A nanobody against a ribosome hibernation promotion factor

A surface that mixes charged side chains with exposed hydrocarbon poses a double problem: a binder must cover the nonpolar parts while finding partners for the polar groups it shields from water. The site studied here, on a ribosome hibernation promotion factor from Spirochaetota, was of this kind, a helix bearing acids, bases and leucines beside a loop and strands. All structures and binding effects described here were inferred by computation, and none was observed experimentally.

The target sequence was: MTVRGIRYNPSDETREFLDKKLQKLQFAEGYLHDLDIVMTRETEGQGFHLDAKLHFSWGTIKMVSYDCYELYEGIELLTDKIEATARKEKSKIKEH

The starting nanobody was: EVQLVESGGGLVQAGGSLRLSCVASGIGIKFAIMAWYRQPPGNERDWVATIGYVTIDYADSVKGRFTVSRDNAKNTLYLQMNSLEPEDTATYYCWDYLRKIWGQGTLVTVSS

Structure prediction before any mutation:
């Protein structure tokens, strides 16, 4: 399991929503070796800080993050950012 | 073409164990949401277990006895079935959530 919370314990529903959004990463299975996600509840206010660590098969590690007020919207946008980052990293390898 | 192919079914005595395999081709299973279903003779398909990247869930009737897992290198989904009971007799199917595709099924018969 590569999802954890800080000051927040992700519910079964939240984990299922994340799994549904992560399916868009199937195109990258050959080179996105591993993906770690941390969901941090802010100490003040009502927001979250979402972190993702992308481990590529050639050794590169990329970090993406997203701040959000509503968790599920944040998860969707984070996974969009993960997808975009994976596509960009693949393009760099092909060009070089 | 996307295909799911189950194997490992057979005849087993009550209390025994079997491991089913589902080999996927045409898609990767690493980030997939996949499930096992079973269809007892003369009945509808019942959900058994689901596995995603971060989730695993089981039907109450199989909790503690069955374990779903995957081997990404072999692109294969597994169902380890322990402490089998005659009521576990069914054709077992693997299923891909995103594409709504089924395998052909593998028959498990548990004799008393």
């Amino acid at each position: 399991m590569t999802v954890r919370g800080i000051r927040y314990n992700p519910s079964d529903e939240t984990r299922e929503f994340l799994d549904k959004k992560l399916q868009k990463l199937q195109f990258a299975e050959g080179y996105l070796h591993d993906l770690d996600i941390v969901m941090t509840r802010e100490t003040e206010g009502q927001g979250f800080h979402l972190d993702a660590k992308l481990h590529f098969s050639w050794g590169t590690i990329k970090m993406v993050s997203y701040d959000c007020y509503e968790l599920y919207e944040g998860i969707e946008l984070l996974t969009d950012k993960i997808e975009a980052t994976a596509r960009k990293e693949k393009s760099k390898i092909k060009e070089h | 073409e996307v295909q799911l192919v189950e194997s490992g079914g057979g005849l087993v005595q009550a209390g025994g164990s079997l491991r089913l395999s589902c080999v996927a081709s045409g898609i990767g299973i690493k980030f997939a949401i996949m499930a096992w279903y079973r269809q007892p003779p003369g009945n509808e398909r019942d959900w058994v277990a689901t596995i995603g990247y971060v989730t695993i869930d089981y039907a109450d009737s199989v909790k503690g006895r069955f374990t779903v897992s995957r081997d990404n290198a072999k692109n294969t989904l597994y169902l380890q079935m322990n402490s089998l009971e005659p009521e576990d007799t069914a054709t077992y199917y693997c299923w891909d959530y995103l594409r709504k595709i089924w395998g052909q099924g593998t028959l498990v018969t548990v004799s008393s």

Residues are numbered sequentially along each chain, without an antibody numbering scheme. In the starting model, the binder's CDR1 loop lay against the target's Glu29 and nearby leucines, CDR2 gathered around the target's Asp19, and CDR3 reached its Lys20 and Gln26. Each mutant was made from, and compared with, the best design so far, called the incumbent.

T55S, in CDR2, was predicted to be advantageous. Threonine had rested against the target's Arg15, Glu16 and Asp19. Serine kept the Arg15 contact and both backbone and side-chain hydrogen bonds to Asp19, while the binder's Val54 gained a backbone hydrogen bond to Arg15. Removing the branching methyl group may have let the loop settle more comfortably. This mutant became the incumbent.

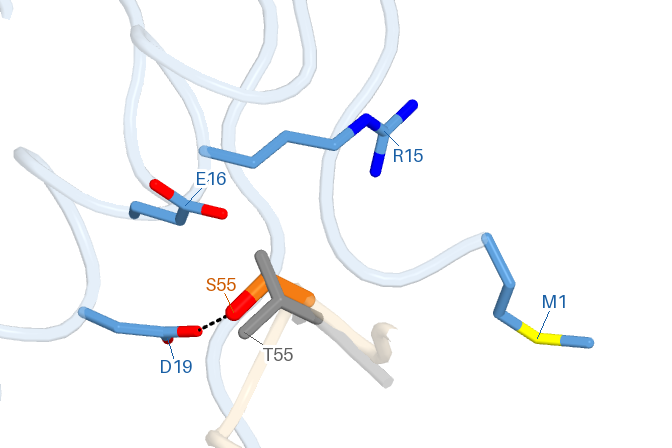
T55S beside the target's Arg15, Glu16 and Asp19, with the old side chain gray, the new one orange and target residues blue. The close-ups each come from a single predicted structure, whose polar contacts are dashed; the discussion ignores those that don't recur across predictions.

I33R with S55N scored far below the incumbent. In CDR1, Arg33 formed a salt bridge with the target's Glu16 but lost isoleucine's backbone hydrogen bond to Gln23. Asn55 lacked serine's side-chain bond to Asp19, and the binder's Phe31 left the target's Leu22. The salt bridge apparently could not repay these losses, although neither mutation can be blamed individually.

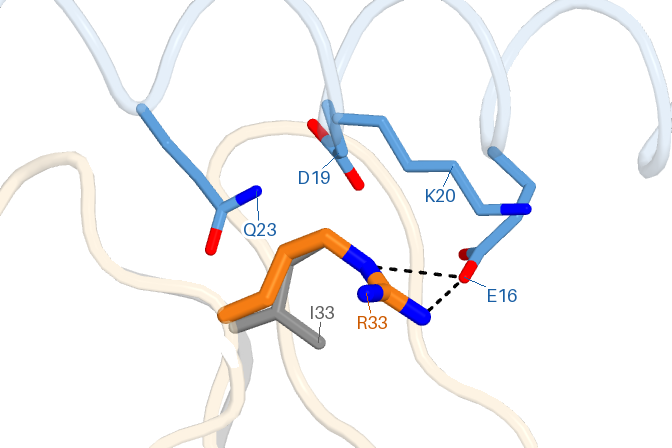
I33R with the target's Glu16, Asp19, Lys20 and Gln23.

L98Y, in CDR3, underperformed severely in silico. Leucine and tyrosine alike only grazed the target's Gln23 and Gln26, so the contacts did not explain the result.

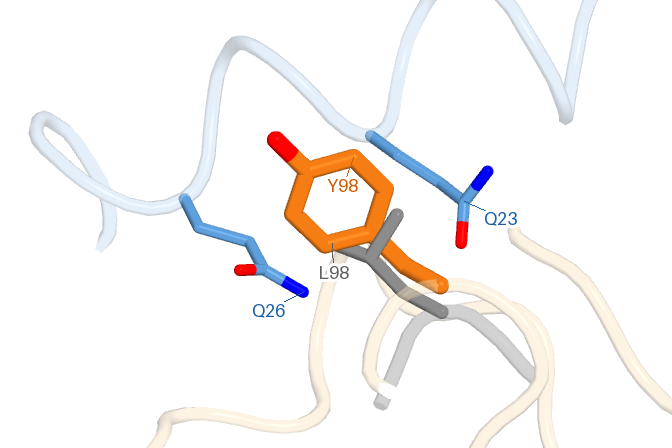
L98Y near the target's Gln23 and Gln26.

G52R and Y53F together came out far behind in the prediction, and the mutant could not be placed reliably on the target. In the incumbent's CDR2, Gly52 lay just within reach of the target's Asp19, while Tyr53 contacted Thr2, Leu22 and Leu35 and hydrogen-bonded to the Leu35 backbone. Crowding by arginine or loss of the tyrosine hydroxyl could have been responsible.

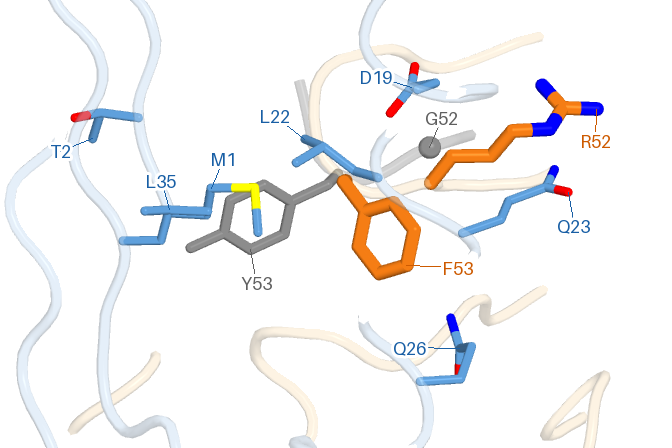
G52R and Y53F with the target's Asp19, Leu22, Gln23 and Leu35.

I33T was predicted to be highly damaging. Isoleucine had lain across the target's Asp19, Lys20 and Gln23, with a backbone hydrogen bond to Gln23. The smaller threonine only brushed Asp19 and Gln23, and the binder's Phe31 again lost the target's Leu22. Even polar residues have hydrocarbon stems, and isoleucine probably covered these while helping to position CDR1.

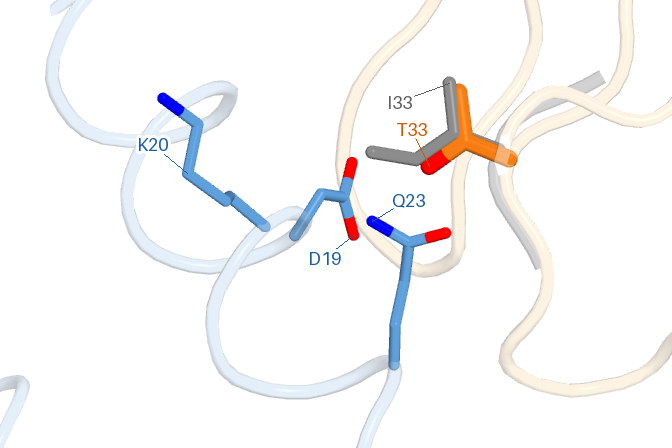
I33T against the target's Asp19, Lys20 and Gln23.

The pair G28D and R99G scored far below the incumbent, with no dependable model of the complex. The binder's Gly28 had sat at the fringe of the target's Gln26 and Glu29, and its Arg99 had hydrogen-bonded to Gln26. The mutant both brought an acid near an acid and removed that bond, and either could have mattered.

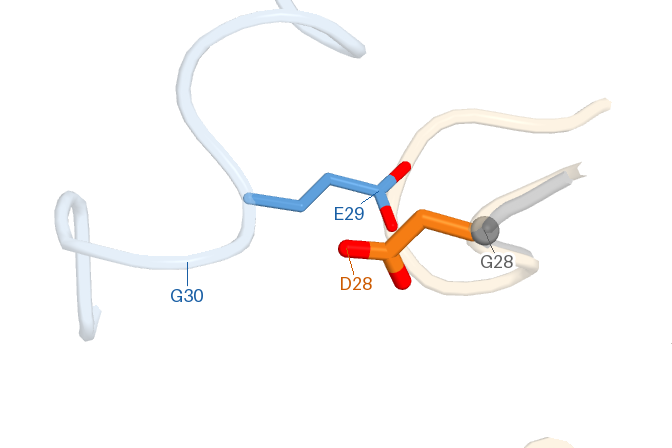
G28D, laid onto the incumbent's pose, near the target's Glu29 and Gly30.

F31I came out behind in the prediction. The phenyl ring in CDR1 had covered the target's Leu22, Leu25, Glu29 and Leu32. Isoleucine reached Gln26 but lost Leu32, and its backbone hydrogen bond moved from Glu29 to Gln23. A flat ring probably spanned this leucine patch better than a shorter, branched chain.

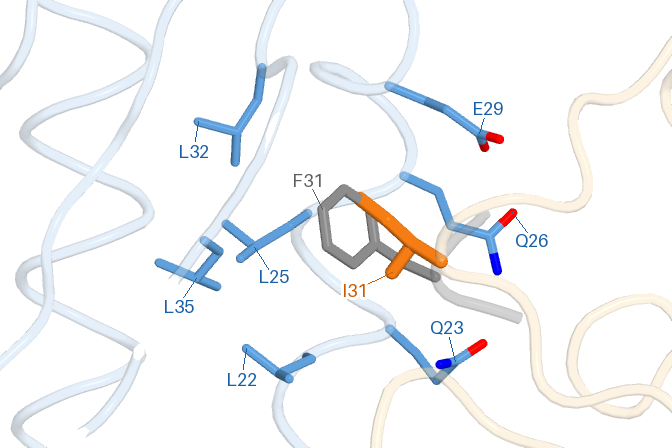
F31I among the target's Leu22, Leu25, Gln26, Glu29 and Leu32.

With G52D alone, the prediction showed heavy damage and gave no trustworthy binding geometry. Where the binder's glycine had scarcely met the target's Asp19, a carboxylate might be repelled. Since the mutant carrying the opposite charge had also lost its pose, lack of room or a backbone shape that needs glycine was a more general possibility.

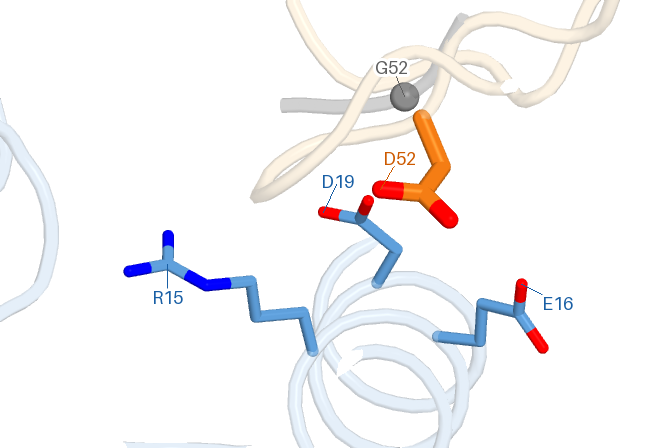
G52D, laid onto the incumbent's pose, near the target's Arg15, Glu16 and Asp19.

F31L combined with V54F underperformed in silico. Leu31 lost the ring's contacts with the target's Leu22 and Leu32. Phe54 stopped resting on Arg15 and extended to the target's Leu22, Leu35 and Ile37, while the binder's Tyr53 lost Leu22. The new ring may have taken over its neighbors' surface, though the two mutations were not separated.

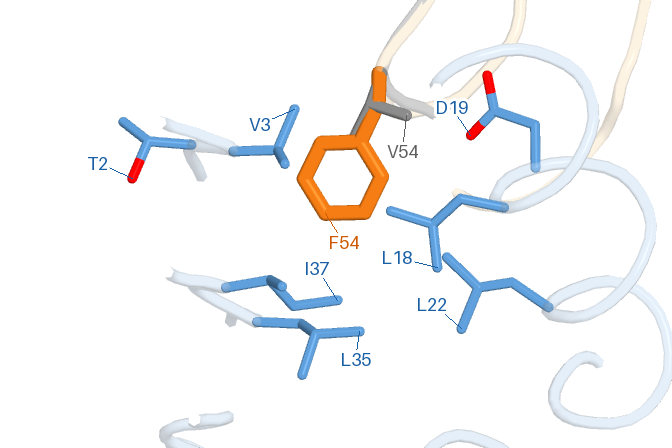
V54F with the target's Val3, Leu18, Leu22, Leu35 and Ile37.

S55G was predicted to be tolerated, about level with the incumbent, which stayed in place. Glycine kept the backbone hydrogen bond to the target's Asp19 but gave up serine's side-chain bond and its contact with Arg15. The binder's Val54 lost its bond to Arg15, and its Asp57 was no longer close to the like-charged Glu16. Either these changes offset one another or the serine hydroxyl contributed little.

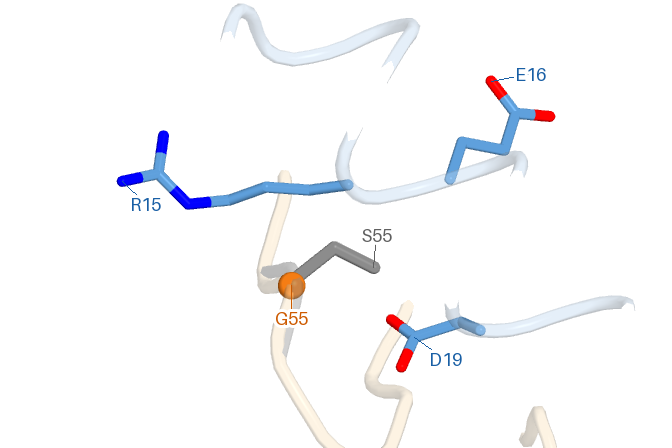
S55G beside the target's Arg15, Glu16 and Asp19.

F31D fell far behind in the prediction and yielded no credible pose. It put a carboxylate where the binder's ring had lain among the target's leucines and against Glu29. Such a group would be costly to strip of water and would face a like charge, which plausibly explained the result.

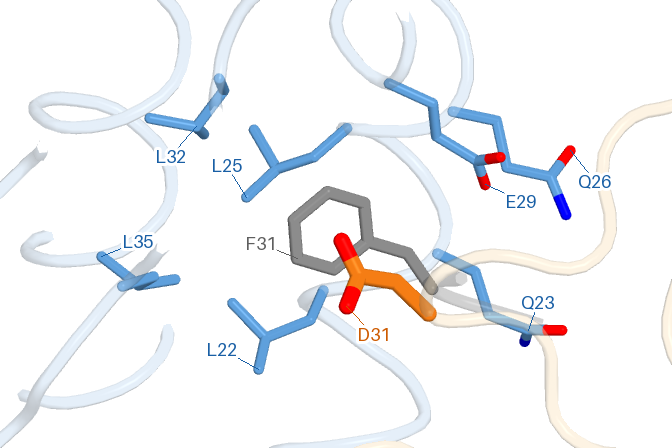
F31D, laid onto the incumbent's pose, among the target's Leu22, Leu25, Glu29 and Leu32.

Y53F paired with R99N was predicted to be very damaging. Phe53 still touched the target's Leu22 and Leu35 but had no hydroxyl for the Leu35 backbone. The shorter Asn99 lost arginine's hydrogen bond to Gln26 and found no lasting partner. Polar anchors thus disappeared from both CDR2 and CDR3, and their shares of the cost were unresolved.

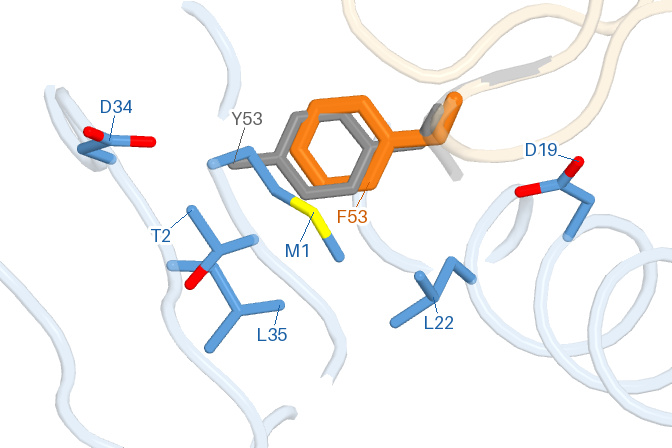
Y53F with the target's Met1, Asp19, Leu22 and Leu35.

Y97L, in CDR3, scored below the incumbent. Tyrosine had leaned on the target's Lys20, a common arrangement for an aromatic ring and a lysine, whereas leucine made no persistent contact with the target.

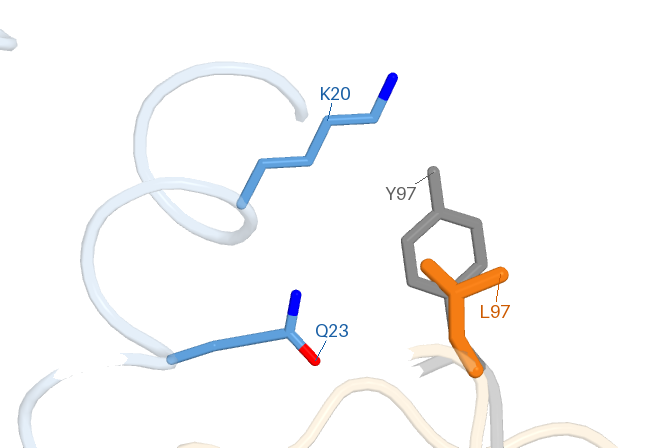
Y97L near the target's Lys20 and Gln23.

S55H with D57S outperformed the incumbent in silico. His55 lost serine's side-chain bond to the target's Asp19 but kept the backbone bond, and its ring spread over Asp12, Arg15 and Glu16. Ser57 made no regular contact, but it removed an acid from beside the target's Glu16. Broader coverage and relief of repulsion may both have helped, despite the loss of the bond from the binder's Val54 to Arg15. Both mutations were carried forward in the new incumbent.

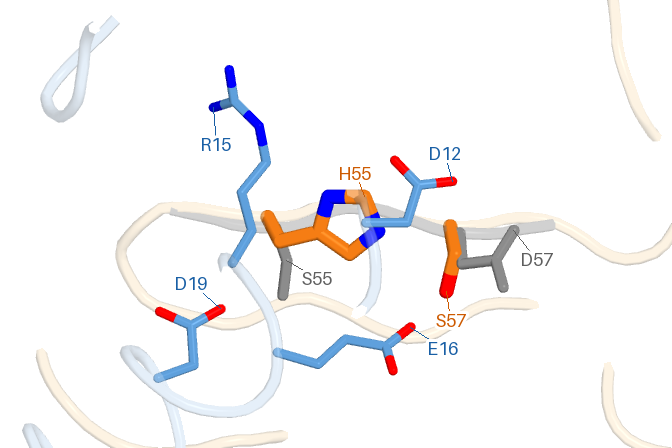
S55H and D57S with the target's Asp12, Arg15, Glu16 and Asp19.

G52K together with L98Y came out far behind in the prediction, without a reliable pose. The binder's original residues had only skirted the target, Gly52 at Asp19 and Leu98 at Gln23 and Gln26. Each position had already fared poorly when enlarged alone, so both mutations were suspect.

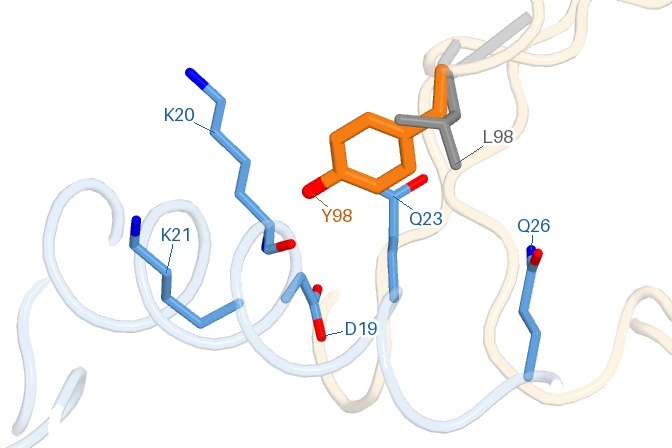
L98Y, laid onto the incumbent's pose, near the target's Lys20, Gln23 and Gln26.

Y97D made little difference to the prediction and was not adopted. Aspartate gave up the ring's contact with the target's Lys20 and only grazed Gln23. That contact was therefore dispensable, and its loss alone could not account for the leucine result. Distant attraction to the lysine may have compensated here, although no salt bridge appeared.

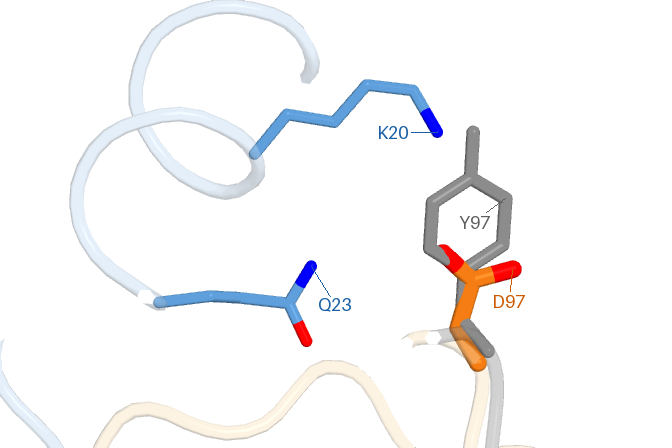
Y97D near the target's Lys20 and Gln23.

H55T, which restored the starting residue while retaining Ser57, underperformed in silico. Threonine regained a side-chain hydrogen bond to the target's Asp19 but did not reach Asp12, and the binder's Tyr53 and Val54 both lost the target's Thr2. Histidine was thus preferred to threonine in its own right. Since serine had also beaten threonine, branching close to the backbone may suit this position poorly.

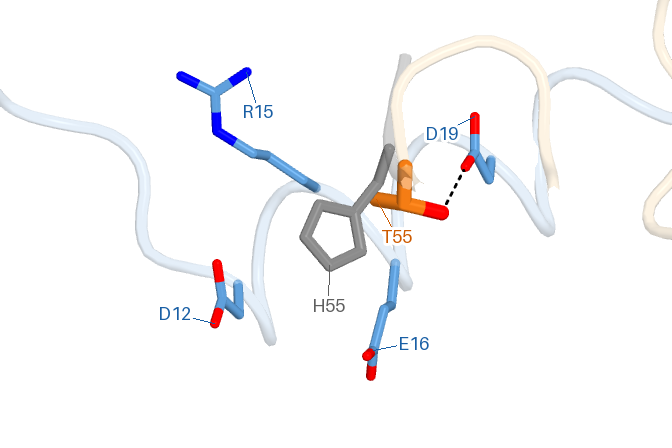
H55T with the target's Asp12, Arg15, Glu16 and Asp19.

K30R with Y53F scored far below the incumbent. In CDR1, Arg30 preserved lysine's hydrogen bonds to the target's Glu29 and to the backbone of Leu32 and His33, and added contact with Met1. Phe53 lost both its hydrogen bond and its packing with Leu35, and the binder's Phe31 left Leu32. Every mutant containing Y53F had done very poorly, which pointed to the hydroxyl, although that mutation was never tested alone.

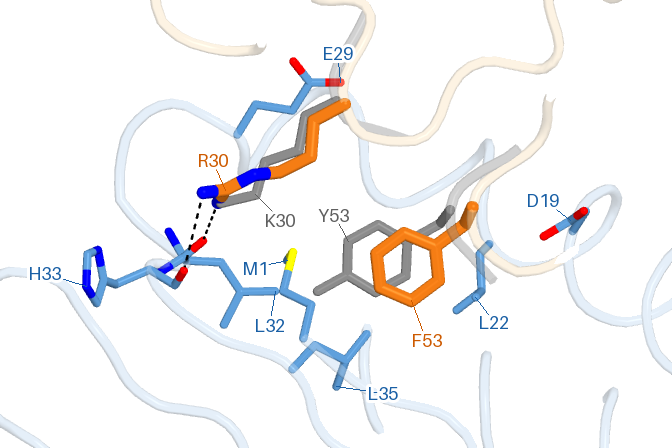
K30R and Y53F with the target's Met1, Glu29, Leu32, His33 and Leu35.

The best design overall carried T55H and D57S relative to the start. It came out ahead of the starting nanobody in the prediction, and its interface was modelled with confidence.

Its sequence was: EVQLVESGGGLVQAGGSLRLSCVASGIGIKFAIMAWYRQPPGNERDWVATIGYVHISYADSVKGRFTVSRDNAKNTLYLQMNSLEPEDTATYYCWDYLRKIWGQGTLVTVSS

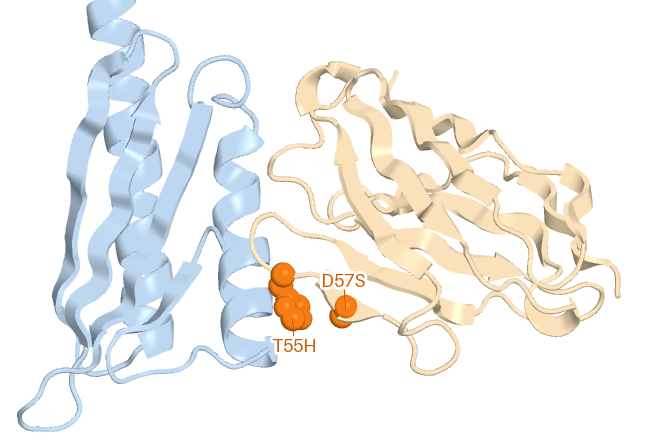
The final complex, with the target pale blue, the binder pale orange and side chains that differ from the start shown as orange spheres.

For this target, the predictions favor a binder that uses its backbone to hydrogen-bond to Glu29 and Gln23 from CDR1 and to Asp19 from CDR2. Around these anchors, they favor the binder's Phe31 on the leucine patch, Ile33 across the helix, Gly52 left without a side chain, and Leu98 in place of tyrosine. The best combination at the Asp12 and Glu16 end of the target's helix was His55 with a neutral Ser57. Lys30, Val54, the hydroxyl of Tyr53 and the reach of Arg99 appear worth keeping, though that evidence comes only from paired mutations. Position 97 accepted tyrosine or aspartate more readily than leucine. The predictions disfavor charged side chains at the binder's positions 31 and 52, smaller replacements at 31 and 33, and added contacts that come at the expense of existing anchors.